The binder covers a patch formed mostly by two helices of a cyanobacterial HMA (heavy-metal-associated) domain protein, where small and hydrophobic side chains lie between lysines and glutamates. The binder is a 118-residue nanobody, numbered sequentially along its chain rather than by an antibody scheme. Every structure and binding outcome here comes from computation, not experiment.

Target: MTVEIKVTSMVCQACANTVTKAIKSLDAEADIKINLETKIVNINGTPSETEIKEAIAAVGHTVD

Starting nanobody: QVQLQESGGGLVQPGGSLRLSCAASGSVSSIISMGWYRQVPGKERELVATIFSNGYSGFADSARGRFTISRGNAKNTVYLQMNNLKPEDTAVYYCWSIEDDPDIDHTWGQGTQVTVSS

At the start, the nanobody's CDR1 loop touches target K21 and S25. In CDR2, F52 spreads across target A22, S25, L26, A55, A58 and V59, while the CDR3 backbone hydrogen-bonds to K21. Each round mutates the best design so far, called the parent. All mutations are in the nanobody.

## Round 1

What do I32E and S33A in CDR1, N54Q in CDR2 and E99R in CDR3 do together?

Result: Predicted binding is much weaker. The variant has no reliable pose, so its contacts cannot be read. In the parent, I32 rests on target K21 and S33 hydrogen-bonds to S25, a bond alanine's side chain cannot make.

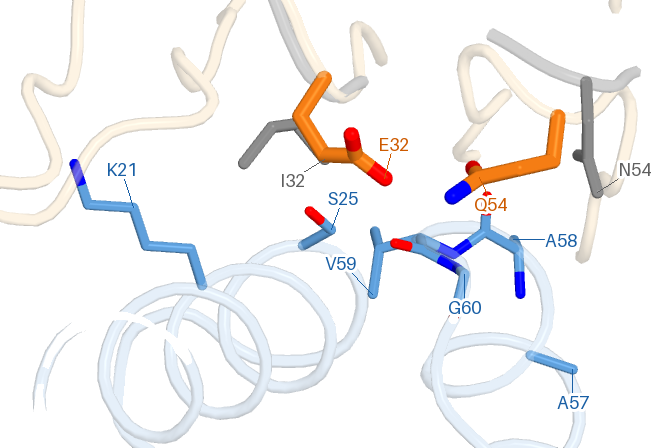
I32E and N54Q laid onto the parent's pose near target K21, S25 and A58, with old side chains gray, new ones orange and target residues blue. These views use one predicted model apiece and draw its polar contacts as dashes; the text follows the consensus of the predictions, so the two can differ.

## Round 2

How does the nanobody fare with F52M and G58Y in CDR2, plus D101T and H106F in CDR3?

Result: It is predicted to bind far more tightly and becomes the parent. Y58 reaches target L26, P47 and E51, and F106 reaches K24 and A28, both from positions that had no steady contact. M52 covers less than phenylalanine did, and T101 keeps the backbone bond to K21. Nanobody T50 and D103 gain hydrogen bonds to S25 and K21, respectively. The added coverage probably helps, though this round cannot divide the credit.

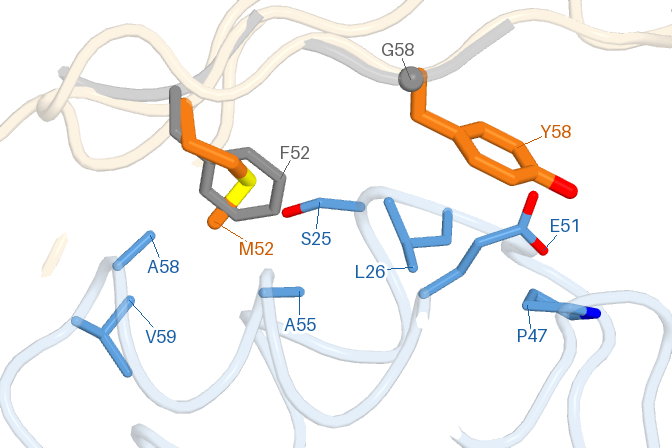
F52M and G58Y beside target L26, P47, E51 and A55.

## Round 3

What happens with Y58I alone?

Result: Predicted binding weakens sharply. Isoleucine keeps target L26 but loses P47 and E51, and the salt bridge from framework R64 to E51 disappears. Tyrosine's reach and flat ring, well suited to lying against proline, appear to matter.

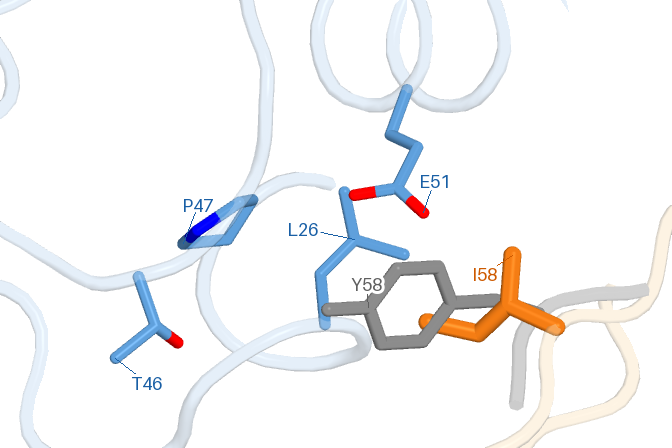
Y58I with target L26, P47 and E51.

## Round 4

What about N54S with three CDR3 mutations, I98D, I104L and F106H?

Result: The variant is predicted to bind much more weakly, and its placement is uncertain. Parent I98, I104 and F106 together cover target T20, K21, K24, S25 and A28. Lysine's hydrocarbon stem makes a good packing surface, which aspartate may suit poorly despite its opposite charge.

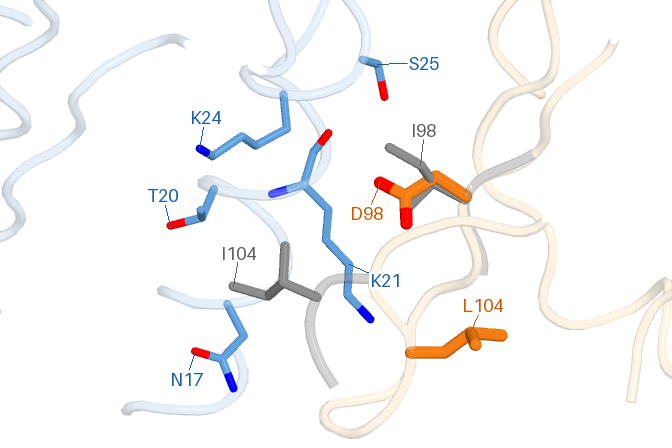
I104L and I98D overlaid on the parent's pose near target T20, K21 and K24.

## Round 5

How do I32Q and I104W affect the two isoleucine sites beside target K21?

Result: Predicted binding is far weaker. Q32 still touches K21 and V59 and adds a hydrogen bond to the T18 backbone, but W104 loses T20 and only grazes K21. CDR2 gains hydrogen bonds while M52 and Y58 shed contacts. The new bonds apparently do not repay the lost packing.

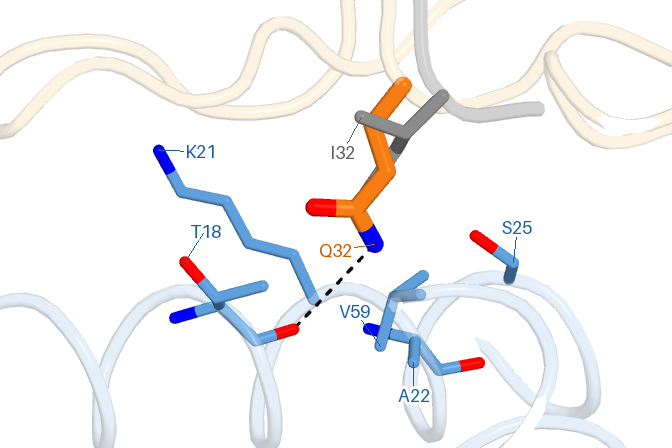
I32Q among target T18, K21 and V59.

## Round 6

What does S53I do at the edge of the CDR2 contact?

Result: This design is predicted to bind more tightly and takes over as parent. Serine and isoleucine both merely brush target A58, so the contacts do not explain the gain.

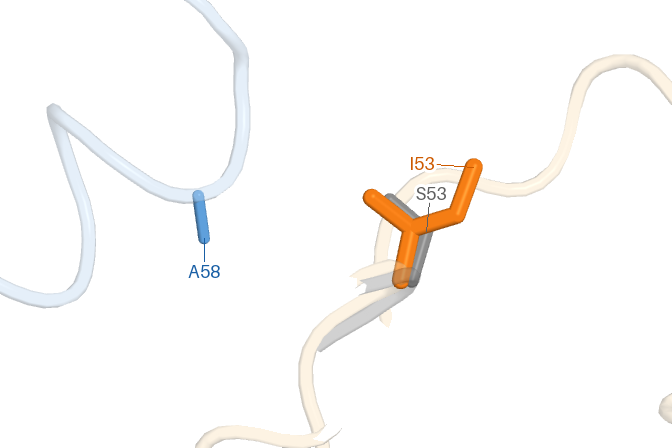
S53I next to target A58.

## Round 7

What follows from N54V and Y56K in CDR2, with W96N and I104Q in CDR3?

Result: Predicted binding is much weaker, with no dependable pose. Parent Y56, W96 and I104 rest against target E54, S25 and K21, respectively. Replacing all three with polar side chains may remove too much packing, even with a lysine available to pair with E54.

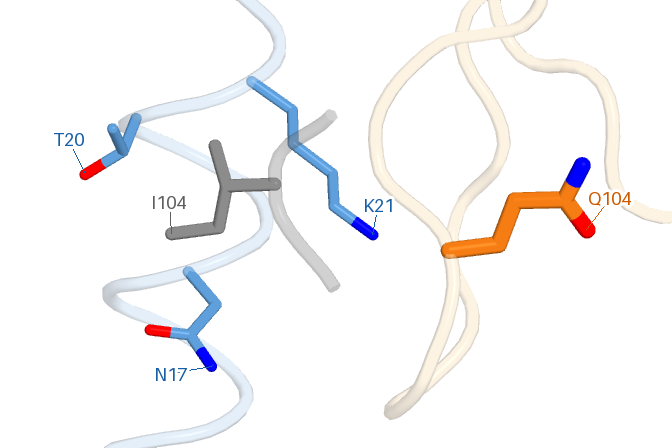
I104Q placed on the parent's pose near target N17, T20 and K21.

## Round 8

How do the conservative CDR2 swaps M52L and I53V compare with the parent?

Result: The pair is predicted to bind more weakly. L52 retains target A22, A55 and A58 but loses S25, while V53 still just skims A58. Unbranched methionine may fit between the helices better, though either mutation could be responsible.

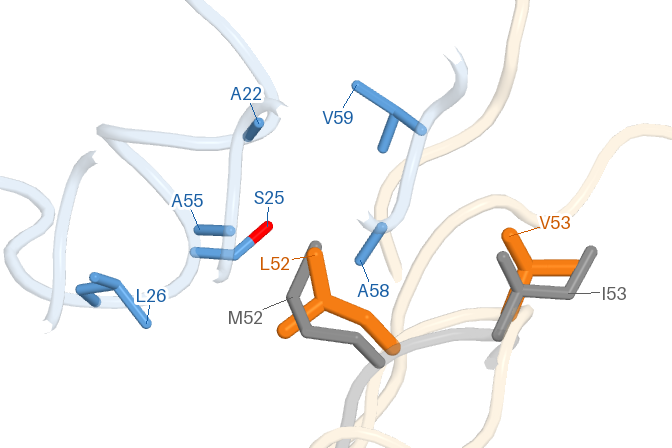
M52L and I53V near target A22, S25, A55 and A58.

## Round 9

What does I32P do in CDR1?

Result: Predicted binding falls steeply. Proline loses both of isoleucine's partners, target K21 and V59. Nanobody M52 also lets go of S25, and Y58 of P47, although Y56 gains contacts. Proline is probably too short here and may also distort the loop.

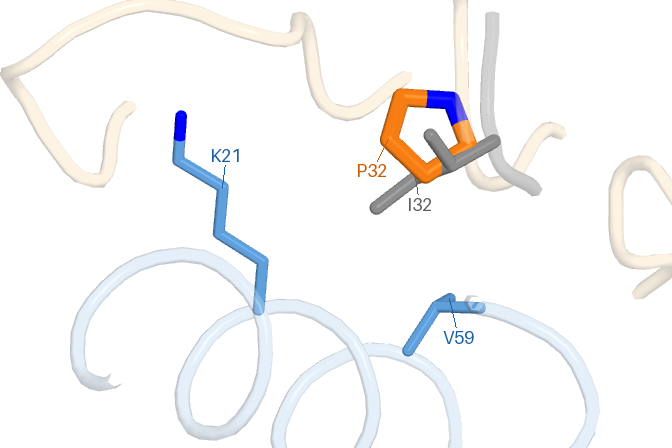
P32 replacing I32 beside target K21 and V59.

## Round 10

What comes of combining S33Y and T50S with T101Y and P102V in CDR3?

Result: The nanobody is predicted to bind far more weakly and settles into no trustworthy pose. Parent S33 and T50 both hydrogen-bond to target S25. Tyrosine at 33 may crowd that spot, but no single mutation can be blamed.

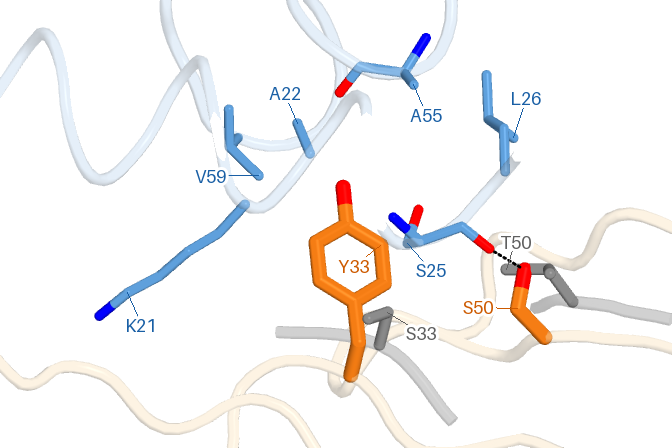
S33Y and T50S around target S25 and L26.

## Round 11

What is the effect of I53A, N54Q and Y56W in CDR2, alongside D103A in CDR3?

Result: Predicted binding is weaker. W56 extends from target E54 to L26, A55 and A58, Q54 stays on A58, and A103 keeps the backbone bond to K21. However, A53 has no lasting contact, nanobody I32 loses V59, and Y58 loses P47. Broader coverage at one position can come with losses elsewhere.

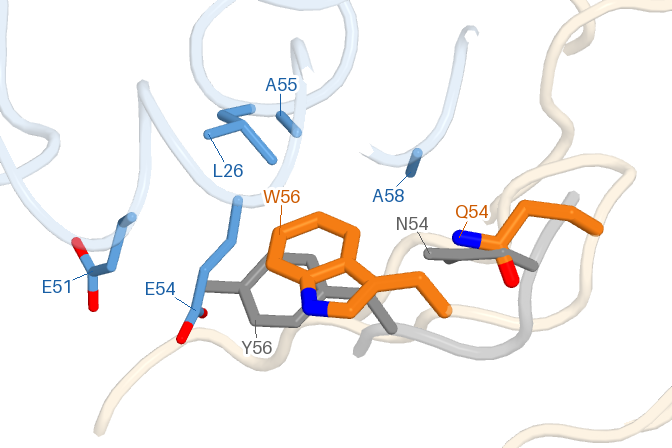
Y56W and N54Q with target L26, E54, A55 and A58.

## Round 12

What does one extra methyl group, from S33T, do?

Result: It makes predicted binding much weaker. T33 still touches target S25 but no longer hydrogen-bonds to it. Nanobody R64 also loses its salt bridge, and I98 its contact with K24. The site seems to need serine's small size as well as its hydroxyl.

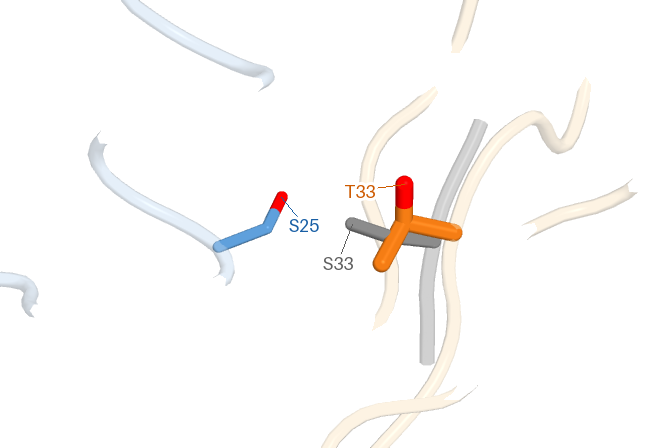
S33T facing target S25.

## Round 13

What if M52F and T101D restore two starting residues?

Result: The variant is predicted to bind much more weakly. F52 regains target L26 and V59, and D101 keeps its backbone bond to K21. Despite new hydrogen bonds from nanobody Y56 and D100, Y58 loses P47, I104 loses T20, and D103 loses its bond to K21.

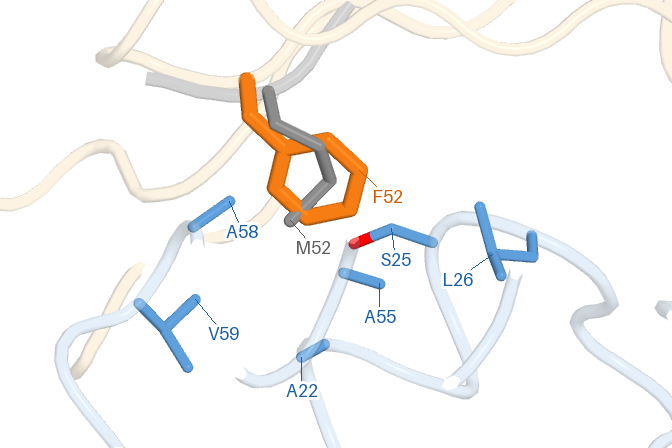
M52F among target A22, L26, A55 and V59.

## Round 14

How do T50Y and Y58R in CDR2 work with I98Q and I104L in CDR3?

Result: Predicted binding is far weaker, and no convincing pose emerges. The mutations disturb both the CDR2 contacts around target L26 and the CDR3 packing on K21. Losing Y58 may contribute, as round 3 suggests.

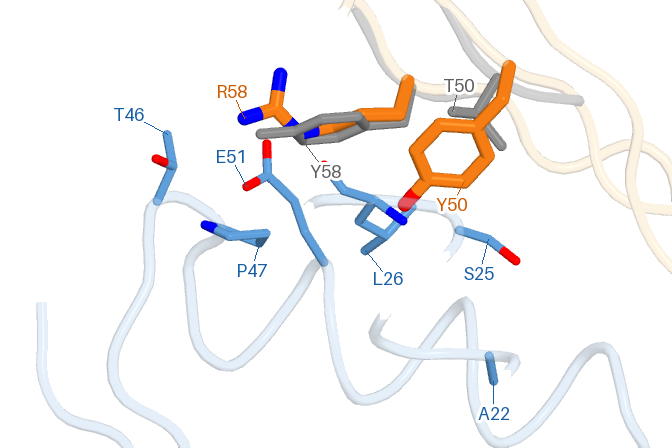
Y58R and T50Y superimposed on the parent's pose near target S25, L26, P47 and E51.

## Round 15

What do T50V and Y56D do to CDR2?

Result: Together they weaken predicted binding greatly. Valine has threonine's shape without its hydroxyl, and it loses both the bond to the target S25 backbone and the contact with L26. D56 leaves E54, plausibly through charge repulsion, and hardly reaches A58. Nanobody I32 and Y58 also lose contacts.

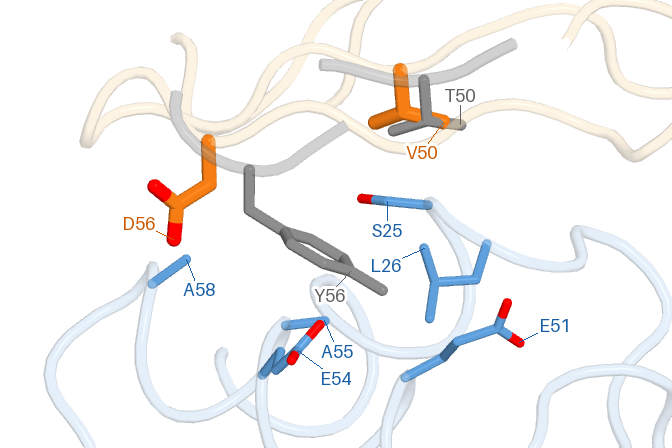
T50V and Y56D near target S25, L26 and E54.

## Round 16

What does M52F do by itself?

Result: The design is predicted to bind more weakly. Phenylalanine again adds target L26 and V59, and nanobody Y56 gains contacts, but I32 loses V59. The rigid ring may displace its neighbors where methionine accommodates them. The larger loss in round 13 suggests that T101D carries its own cost.

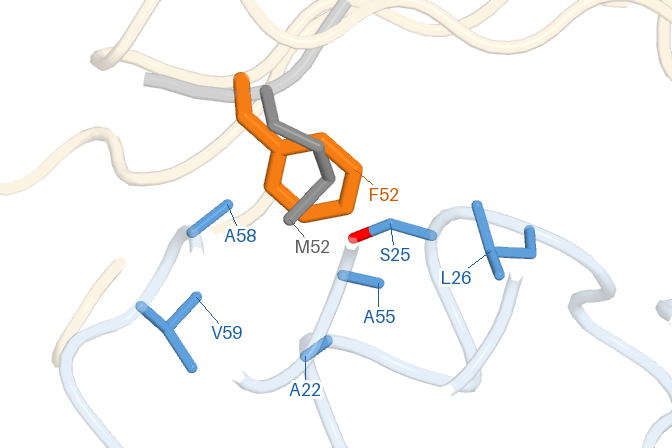
The lone M52F mutation beside target L26, A58 and V59.

## Round 17

How does I32L in CDR1 combine with D103I in CDR3?

Result: Predicted binding is stronger, and this becomes the parent. L32 touches target K21 and V59 as isoleucine did, and I103 preserves the backbone bond to K21, which needs no particular side chain. The unchanged contacts reveal neither why the pair helps nor which mutation matters.

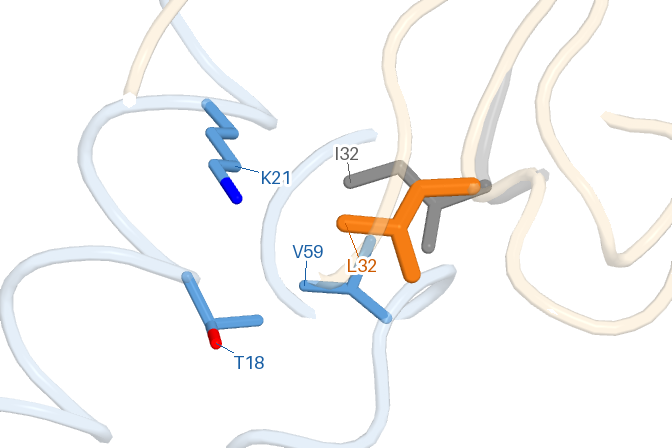
I32L alongside target T18, K21 and V59.

## Round 18

What happens when S33Y joins W96N, T101D and I104Q?

Result: The nanobody is predicted to bind far more weakly, with its position unresolved. The mutations remove serine's bond to target S25 and swap two hydrophobic CDR3 contacts for polar side chains. Each has appeared in an earlier losing combination, but never alone.

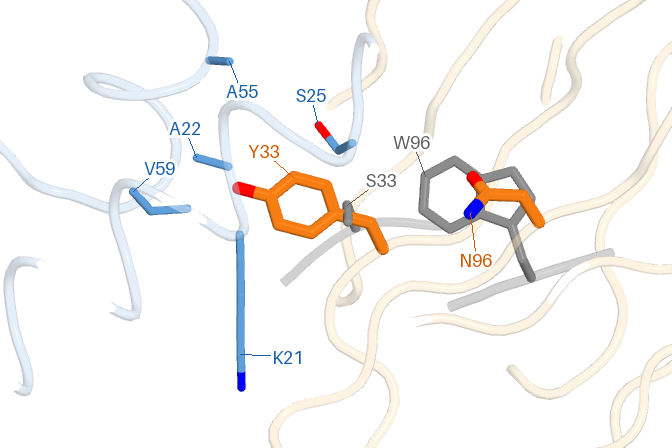
S33Y and W96N near target K21, A22 and S25.

## What this target wants

The best design comes from round 17 and carries I32L, F52M, S53I, G58Y, D101T, D103I and H106F. It has a confidently modelled interface and is predicted to bind far more tightly than the start.

Final nanobody: QVQLQESGGGLVQPGGSLRLSCAASGSVSSILSMGWYRQVPGKERELVATIMINGYSYFADSARGRFTISRGNAKNTVYLQMNNLKPEDTAVYYCWSIEDTPIIDFTWGQGTQVTVSS

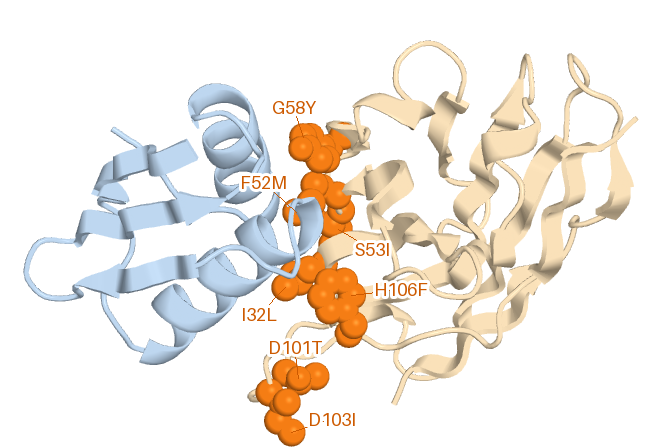
The final complex, with the target pale blue, the nanobody pale orange and side chains that differ from the start as orange spheres.

The predictions favor surrounding target K21 with aliphatic side chains at nanobody positions 32, 98 and 104, backed by CDR3 backbone hydrogen bonds. At target S25, they favor small hydroxyl-bearing partners, S33 and T50. Flexible M52 suits the alanine-rich surface between the helices, and Y58 reaches L26, P47 and E51 beside the R64 salt bridge. Aromatic Y56, W96 and F106 complete the interface, though none is tested alone. Isoleucine is favored over serine at 53, for unclear reasons.

The clearest things to avoid, according to the predictions, are proline at 32, threonine at 33, phenylalanine at 52 and isoleucine at 58. Combinations that put polar residues in place of CDR3's hydrophobic contacts also fare poorly, and extra contacts at one position tend not to pay when neighboring residues lose theirs.